# Reviewing a minibinder for the TnsA C-terminal domain: a strand, a greasy groove and a charged rim

The surface covered here is a mixed one: an exposed strand edge, a greasy patch of helix beside it, and a rim of loops carrying both charges and aromatic rings. It belongs to a bacterial TnsA endonuclease C-terminal domain-containing protein, possibly one domain of a longer chain. The binder is a 74-residue minibinder with two strands and three helices. No laboratory test stands behind this review: the structures and the effects on binding were all computed.

Target sequence: KKKLAEDWDKLKPKFRAAHRYAADKGWKFKIISETRLYDQYWENINFLKKFRRSHIDAVDQQLLLDTLQKLGQSTINQLPAHLFKDKTNVLKGIHQVWALVAKRMIACDLYCPLTAETVIWVNQNDAFVRNI

Starting binder sequence: MTNYIRLERTRDADRSRVLLIPFRESDRANRARAERRVARAVRRFLRRSGEPGPAAFRDLRRLALVLLRVVLDA

Co-folded model of the target and the binder:
Amino acid sequence: KKKLAEDWDKLKPKFRAAHRYAADKGWKFKIISETRLYDQYWENINFLKKFRRSHIDAVDQQLLLDTLQKLGQSTINQLPAHLFKDKTNVLKGIHQVWALVAKRMIACDLYCPLTAETVIWVNQNDAFVRNI
Amino acid sequence: MTNYIRLERTRDADRSRVLLIPFRESDRANRARAERRVARAVRRFLRRSGEPGPAAFRDLRRLALVLLRVVLDA
């Protein structure tokens, strides 16, 4: 429901140097509570529930998984764009990639917000995953 | 209560895995254990990110340890 920004401005000046140090090295530093981290996880699980029973075309599934395996990793929007030329098939492909994530055939980091740029890879624990 | 240092690449925000390093008040009394936990988290993150080289490990571990000290000394 609600997404709270990190309360970085409540941190005292002693953290300002730490933030700058991390930024100079190319990293954004934040502190996040365990409760907020699990809220992100549950938000993602709830988002994925709507794809759990989505139909996935068998030919598309094989193409998506084989291509992702060859690439090593990709993103939600880039993988279908690799395979399909027209907008309709790309959008169908994006929906099918989310369905493959929901079925745990494609893996992603569930502690990050899920977006079109979410990094994905083939689920290594189950490379020959059966449907459902 | 457990909190996390969250590190995210500035140019790739929202596109990649974030590095999460847990810390808690008890770590002030056992910094060696906390530092070993940092090393494991950094190594795992770099392997999952395709960057398992020793230079990347050394640099990111050093950053993470500086941040651990800051949060534990606050």

In the starting model, the binder's first strand ran along the target strand from Lys28 to Ser33. Backbone hydrogen bonds joined binder Thr2, Tyr4, Arg6 and Glu8 to target Glu34, Ile32, Lys30 and Lys28. Binder helix 3 laid Leu63, Val66, Leu67 and Val70 against the target's Phe15, Ala18, Tyr21 and Ala22, while Leu20 on strand 2 reached Leu37 and Tyr111. Each mutant below was compared with the best design so far, which at the outset was this starting binder.

## The paired strands

The Leu7→Val mutant's predicted binding to the target paralleled that of the best design so far, which stayed unchanged. Leu7, on strand 1, had sat against the target's Trp27 and Phe29; Val7 kept Trp27 but lost Phe29. Neighboring Ile5 picked up Ile31, while Arg6 let go of Ile32. Valine is smaller but still greasy, which may be why the trimmed contact cost little.

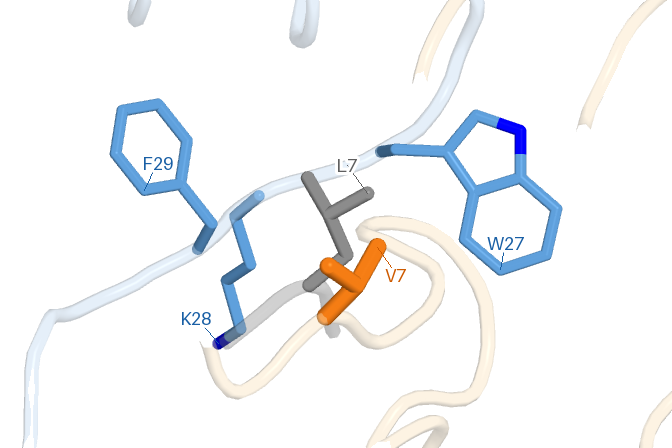
Close-up of Leu7→Val, with the old side chain gray, the new one orange and the target's Trp27, Lys28 and Phe29 blue. In every panel, a dashed line is a polar contact in that particular model; only those that persist from model to model count as bonds in the text.

The Glu8→Asp form of the binder was predicted to grip the target just as tightly as the best design so far, so Glu8 stayed. This strand 1 residue joined target Lys28 through a backbone-to-backbone hydrogen bond, and Asp8 made the same bond. The change also preserved the negative charge in a neighborhood rich in target lysines, a plausible reason for the parity.

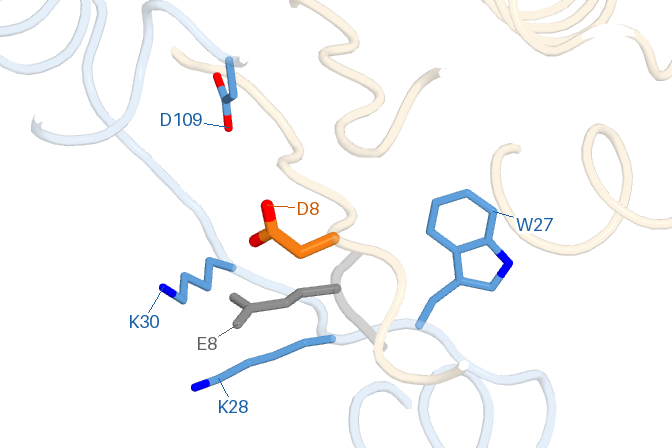
Close-up of Glu8→Asp, with the target's Trp27, Lys28, Lys30 and Asp109.

Against the target, the mutant carrying Asn3→Ala and Phe23→Tyr was predicted to perform on par with the best design so far, and neither change was kept. Residue 3, on strand 1, had only light contact with target residues Ile31 to Glu34, and alanine kept most of it. On strand 2, Tyr23 stayed against Ile31 as Phe23 had. The modelled pose shifted, bringing binder Arg6 into a salt bridge with target Asp109 but taking Val18 away from Cys112. Those exchanges may have offset one another.

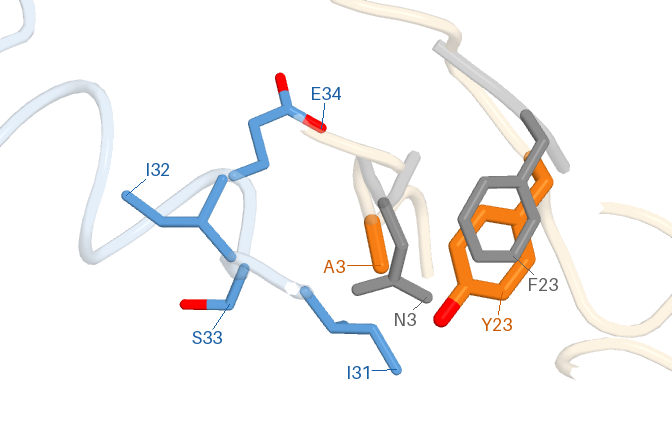
Close-up of Asn3→Ala and Phe23→Tyr, with the target's Ile31, Ile32, Ser33 and Glu34.

## Helix 3 and the facing strand

Binding to the target was what was examined for the Leu67→Met mutant, and the predicted result was parity with the best design so far, which kept its leucine. Leu67, on helix 3, rested on target Ala18 and Phe29. Met67 held both and added Tyr21. Methionine is also greasy and close to leucine in size, so the similar result is unsurprising.

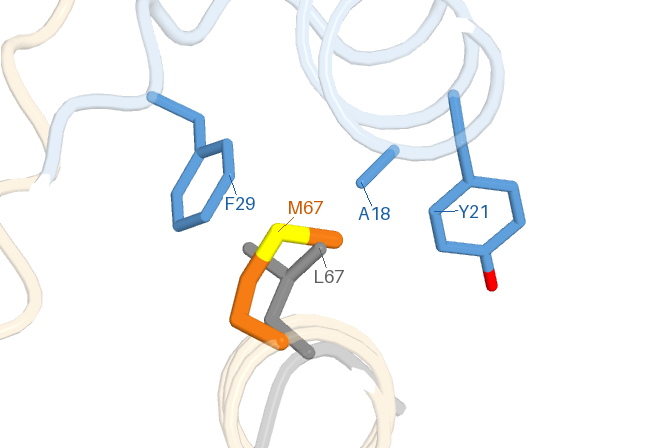
Close-up of Leu67→Met, with the target's Ala18, Tyr21 and Phe29.

After Leu20→Phe and Val66→Arg, the binder was expected to bind more tightly than the best design so far, and both changes were carried forward. On strand 2, Leu20 had covered target Leu37 and Tyr111; Phe20 kept these and also reached Cys112 and Ile132. On helix 3, Arg66 lay against Tyr21 just as Val66 had. The larger aromatic side chain covering more greasy surface may explain the gain, but the two changes were not tested apart.

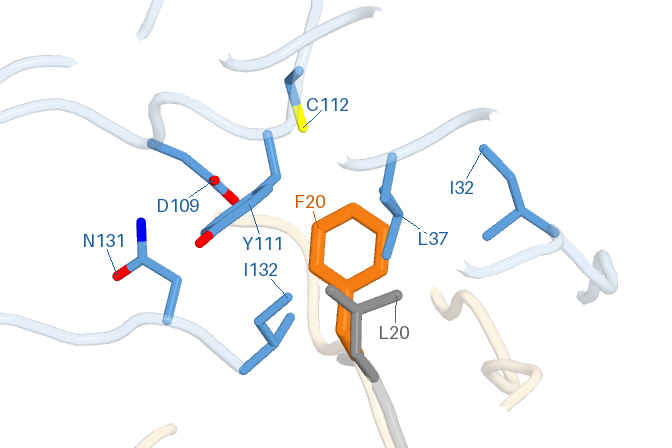
Close-up of Leu20→Phe, with the target's Ile32, Leu37, Asp109, Tyr111, Cys112, Asn131 and Ile132.

## The loop joining the strands

The Asp14→Gly mutant's predicted binding to the target outperformed that of the best design so far, and Gly14 was kept. Asp14 sat in the loop between the strands, pressed against target Glu117. Glycine left only a faint contact there, while Pro22 gained one with Ile132. Two negative charges side by side tend to repel, so relieving that clash is a likely reason. Because this was a single change, the predicted gain can be assigned to it.

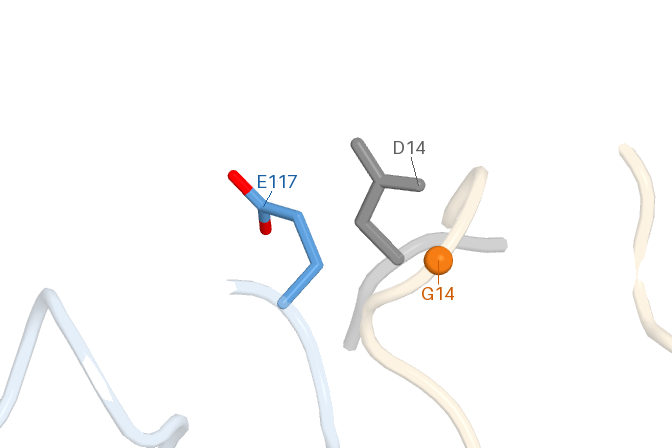
Close-up of Asp14→Gly, with the target's Glu117.

The form of the binder with Thr10→Lys, Ser16→Phe and Val71→Ile was predicted to grip the target more tightly than the best design so far, and all three changes were carried forward. Thr10 had made a backbone-to-backbone hydrogen bond with target Gly26, a side-chain bond to that residue's backbone, and contacts with Trp27 and Lys28. Lys10 gave up nearly all of this. Ser16 had merely grazed Val119, whereas Phe16 settled against Asp109, Trp121 and Asn131. On helix 3, Ile71 held the Ile31 contact that Val71 had made.

Nearby, Arg15 took up Trp121 and hydrogen-bonded to the backbone of Gly72, while Arg17 lost its contacts with Gln73 and Trp121. The new aromatic surface at position 16 may have outweighed the losses at position 10, though the trio was never separated.

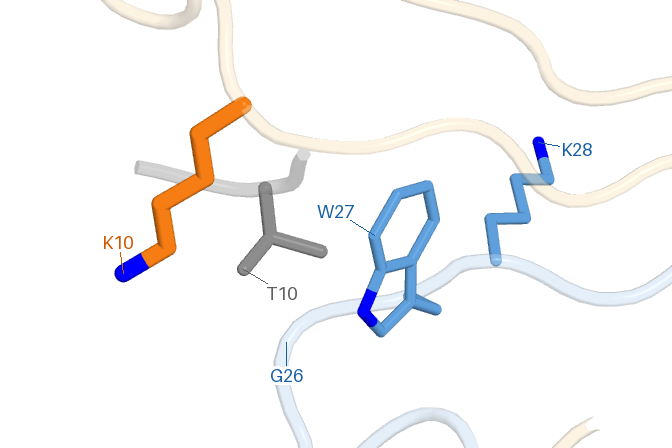
Close-up of Thr10→Lys, with the target's Gly26, Trp27 and Lys28.

## Strand 1 and the outer helices

Against the target, the mutant with Tyr4→Phe and Leu7→Pro was predicted to perform far worse than the best design so far, and both changes were dropped. Tyr4 had shared a backbone hydrogen bond with target Ile32 and touched Glu34 and Leu37; Leu7 had covered Trp27 and Phe29. The model could not place the altered binder reliably, so its new contacts cannot be read. Proline fits poorly within a strand and is the likelier culprit, but no mutant tested it alone.

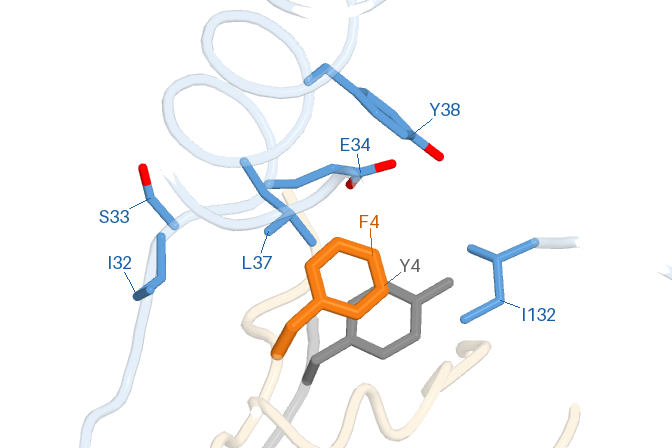
Close-up of Tyr4→Phe, with the target's Ile32, Ser33, Glu34, Leu37, Tyr38 and Ile132.

Binding to the target was what was examined for the mutant with Arg28→Tyr and Arg48→Asp, and the predicted result was a gain over the best design so far; both changes were kept. Position 28, on helix 1, had no lasting contact with the target before or after. On helix 2, Arg48 had touched Val129 and hydrogen-bonded to the backbone of Arg130, and Asp48 held neither. Yet Phe16 and Phe20 both gained contact with Arg130, and Val18 gained a backbone hydrogen bond to it. Removing a positive charge near the target's arginine may have helped, although the pair leaves this open.

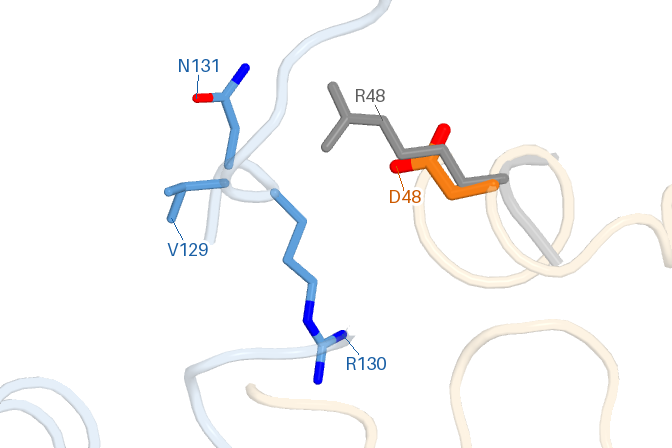
Close-up of Arg48→Asp, with the target's Val129, Arg130 and Asn131.

## Strand, loop and helix in combination

After Arg6→Met, Lys10→Arg and Arg66→Ala, the binder was expected to bind far more loosely than the best design so far, and none of the three was kept. On strand 1, Met6 retained the backbone hydrogen bond with target Lys30 but lost Ile32. Arg10 regained a backbone bond with Gly26 and touched Ala23, Trp27 and Lys28. Ala66 still met Tyr21. Meanwhile, Phe16 let go of Asp109 and Trp121, and Arg15 also left Trp121. Loss of that aromatic contact may have contributed, but the contacts do not show which change was responsible.

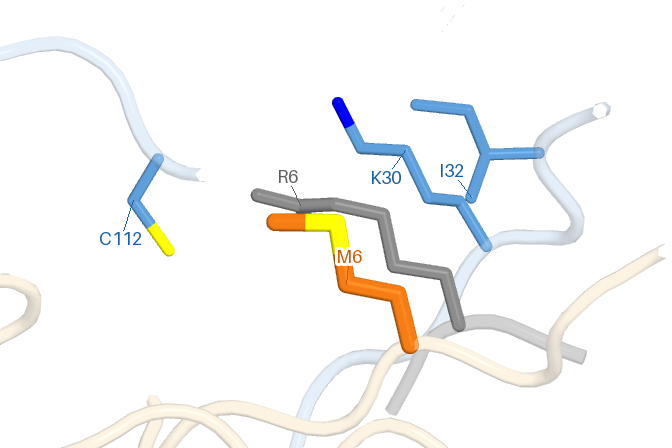
Close-up of Arg6→Met, with the target's Lys30, Ile32 and Cys112.

The predicted binding of the mutant with Arg9→Met, Arg44→Asn and Leu67→Lys fell far below that of the best design so far, which stood. Arg9, in a loop, had covered target Trp27; Arg44, on helix 2, had brushed Asn131 and Ile132; Leu67 had filled the space beside Ala18 and Phe29. No reliable placement emerged for the mutant, leaving its contacts unknown. A charged lysine is a poor match for the greasy surroundings of position 67, which may be a main cause, though the trio cannot settle it.

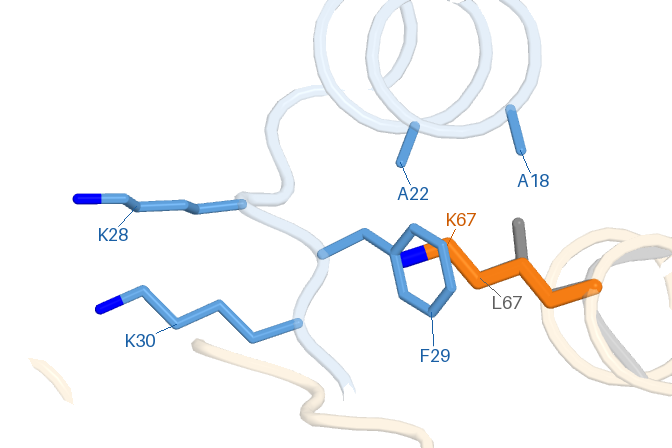
Close-up of Leu67→Lys, laid onto the earlier design's pose, with the target's Ala18, Ala22, Lys28, Phe29 and Lys30.

The form of the binder with Ala13→Glu, Phe20→Gln and Leu63→Lys was predicted to grip the target far less tightly than the best design so far, and it was set aside. Ala13 had no lasting contact. Phe20, however, had covered Ile32, Leu37, Tyr111, Arg130 and Ile132, while Leu63 on helix 3 had covered Tyr21, Ala22 and Trp27. The mutant's placement was again unreliable. Putting polar or charged side chains in two mostly greasy contact areas probably hurt, but their separate shares are unknown.

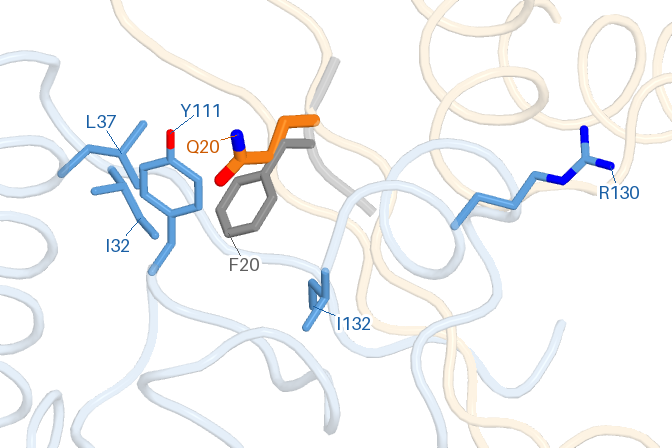
Close-up of Phe20→Gln, with the target's Ile32, Leu37, Tyr111, Arg130 and Ile132.

Against the target, the mutant with Arg15→Ala, Glu25→Met and Ala74→Ser was predicted to perform far worse than the best design so far, and all three changes were dropped. Arg15, in the loop, had lain against Trp121; Ala15 lost that but formed a backbone hydrogen bond to Gln73. Position 25 had no lasting contact either way, and position 74 only skimmed Lys14 in both forms. Phe16 also lost Asp109 and Trp121, although Arg17 moved onto Trp121. The shorter side chain at position 15 may have weakened this corner, but the size of the drop is not fully explained.

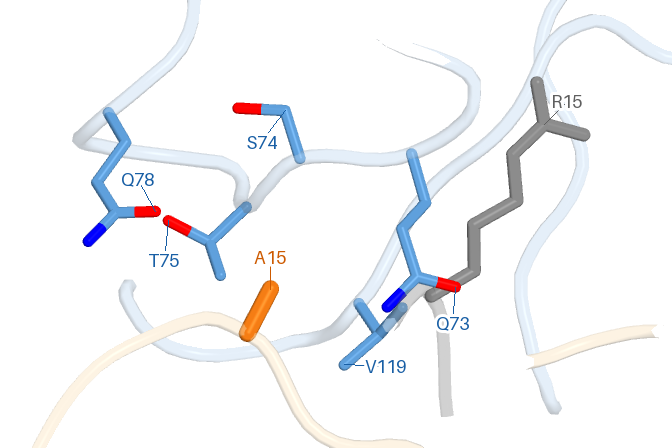
Close-up of Arg15→Ala, with the old binder laid onto the new pose and the target's Gln73, Ser74, Thr75, Gln78 and Val119.

## Around Trp27 and the target's lysines

Binding to the target was what was examined for the mutant with Glu8→Ala and Leu63→Val, and the predicted result was a large loss relative to the best design so far, which was retained. Ala8 kept the backbone hydrogen bond with Lys28. Val63 held Tyr21 and reached Lys25 but lost Ala22 and Trp27. Farther off, Arg15 left Trp121 and Phe16 left Asp109, while Asn3 gained a hydrogen bond to the target's Trp8. Losing a negative charge near lysines and greasy bulk beside Trp27 could both have hurt; the pair does not separate them.

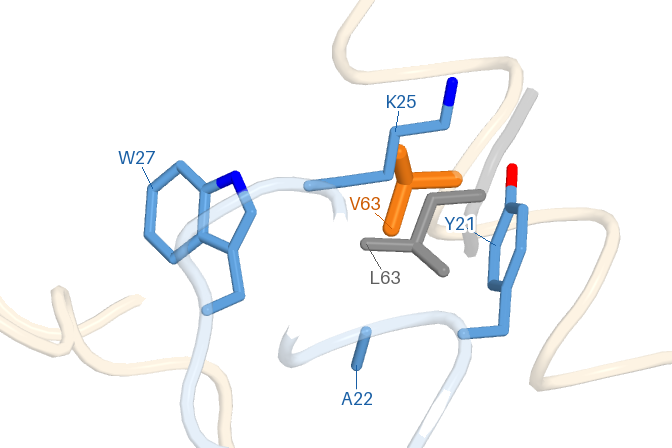
Close-up of Leu63→Val, with the target's Tyr21, Ala22, Lys25 and Trp27.

After Ala13→Asp, Leu60→Phe and Leu67→Phe, the binder was expected to bind far more loosely than the best design so far, and the changes were not kept. Asp13, like Ala13, had no lasting contact. On helix 3, Phe60 lost the hold that Leu60 had on Trp27. Phe67 exchanged Ala18 and Phe29 for Tyr21, Ala22 and Trp27. The whole pose shifted: Arg6 formed a salt bridge with Asp109, but Phe16 lost both Asp109 and Trp121. Phenylalanine may be too bulky for the helix 3 groove, though the combination prevents a firm verdict.

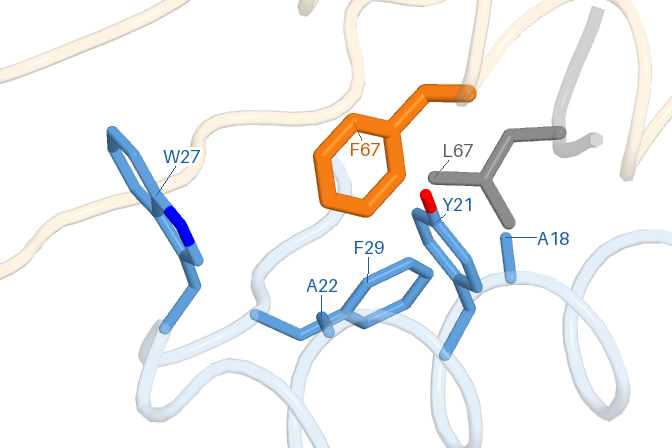
Close-up of Leu67→Phe, with the target's Ala18, Tyr21, Ala22, Trp27 and Phe29.

The predicted binding of the mutant with Glu8→Gln and Arg66→Asn fell far below that of the best design so far, so neither change was adopted. Gln8 preserved the backbone hydrogen bond with Lys28. Asn66 stayed against Tyr21 and even gained a hydrogen bond to it. Lys10 moved onto Gly26 and Trp27, but Arg6 lost Ile32, Arg15 lost Trp121 and Phe16 lost Asp109. Removing the negative charge at position 8 may have mattered, since the backbone bond survived; position 66 remains a possible contributor.

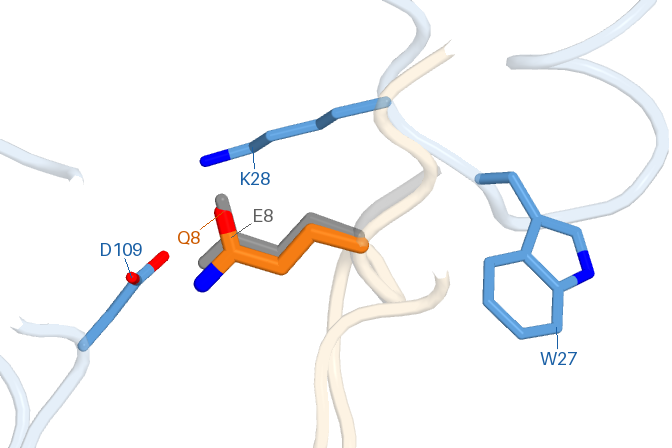
Close-up of Glu8→Gln, with the old binder laid onto the new pose and the target's Trp27, Lys28 and Asp109.

## The loop beside Trp121 and Arg130

The form of the binder with Phe16→Arg and Asp73→Trp was predicted to grip the target less tightly than the best design so far, and both changes were rejected. Phe16 had rested on Asp109, Trp121 and Arg130; Arg16 held no lasting contact. Near the end of helix 3, Asp73 had lightly touched Lys14, while Trp73 held nothing steadily, and Val70 lost Phe15. Placing an arginine near the target's Arg130 probably invited repulsion, but the change at position 73 may also have contributed.

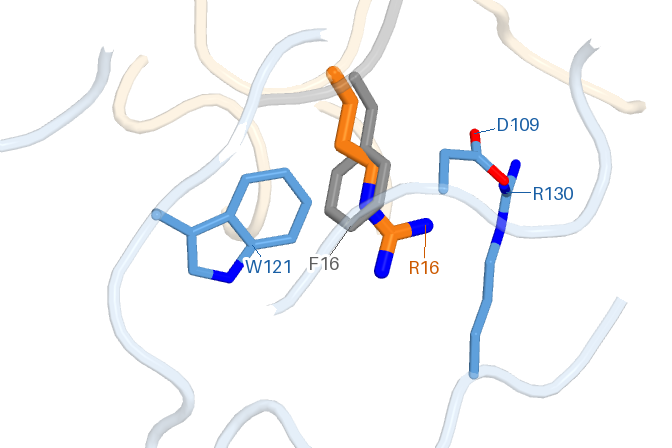
Close-up of Phe16→Arg, with the target's Asp109, Trp121 and Arg130.

## The complete interface

The overall best was the design carrying Thr10→Lys, Asp14→Gly, Ser16→Phe, Leu20→Phe, Arg28→Tyr, Arg48→Asp, Val66→Arg and Val71→Ile. Its binding was predicted to be far better than the starting binder's, and its interface was modelled with confidence.

Final binder sequence: MTNYIRLERKRDAGRFRVLFIPFRESDYANRARAERRVARAVRRFLRDSGEPGPAAFRDLRRLALRLLRVILDA

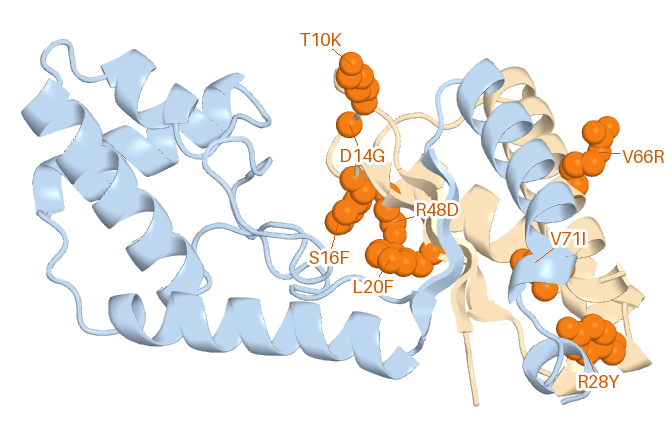
The whole final complex, with the target pale blue, the binder pale orange and the side chains that differ from the start shown as orange spheres.

## What this target wants from a binder

The predictions favor a binder strand paired with target residues Lys28 to Glu34, joined through the backbone at binder positions 2, 4, 6 and 8. Position 7 tolerated valine in place of leucine, but proline appeared in a pair with a large predicted loss and is best avoided. At position 8, aspartate matched glutamate, while alanine and glutamine each appeared in much weaker pairs. An acid facing the target's lysines is therefore the safer choice, though not a proven need.

The helix 3 groove favors greasy side chains of moderate size. At position 67, leucine and methionine were equivalent, whereas lysine and phenylalanine came with large predicted losses in combinations. Leucine at positions 60 and 63 is best kept for its contact with Trp27. Arginine at position 66 came in with a gain, but its own share is unknown.

At position 20, a large aromatic side chain is favored over the patch formed by Leu37, Tyr111 and Ile132, and glutamine is a poor bet. Phenylalanine at position 16 suits the corner of Asp109, Trp121 and Arg130, where arginine lost all steady contact. Arginine at position 15 also seems worth keeping beside Trp121.

Charge deserves a check around the rim. The clearest single lesson is to avoid an acid at position 14, facing Glu117. Removing the arginine at position 48, near Arg130, also accompanied a gain. Position 10 is a caution against counting contacts: lysine touched less than threonine yet arrived with a predicted improvement, while arginine touched more and arrived with a large loss, both in company. Testing these grouped changes one at a time would teach the most.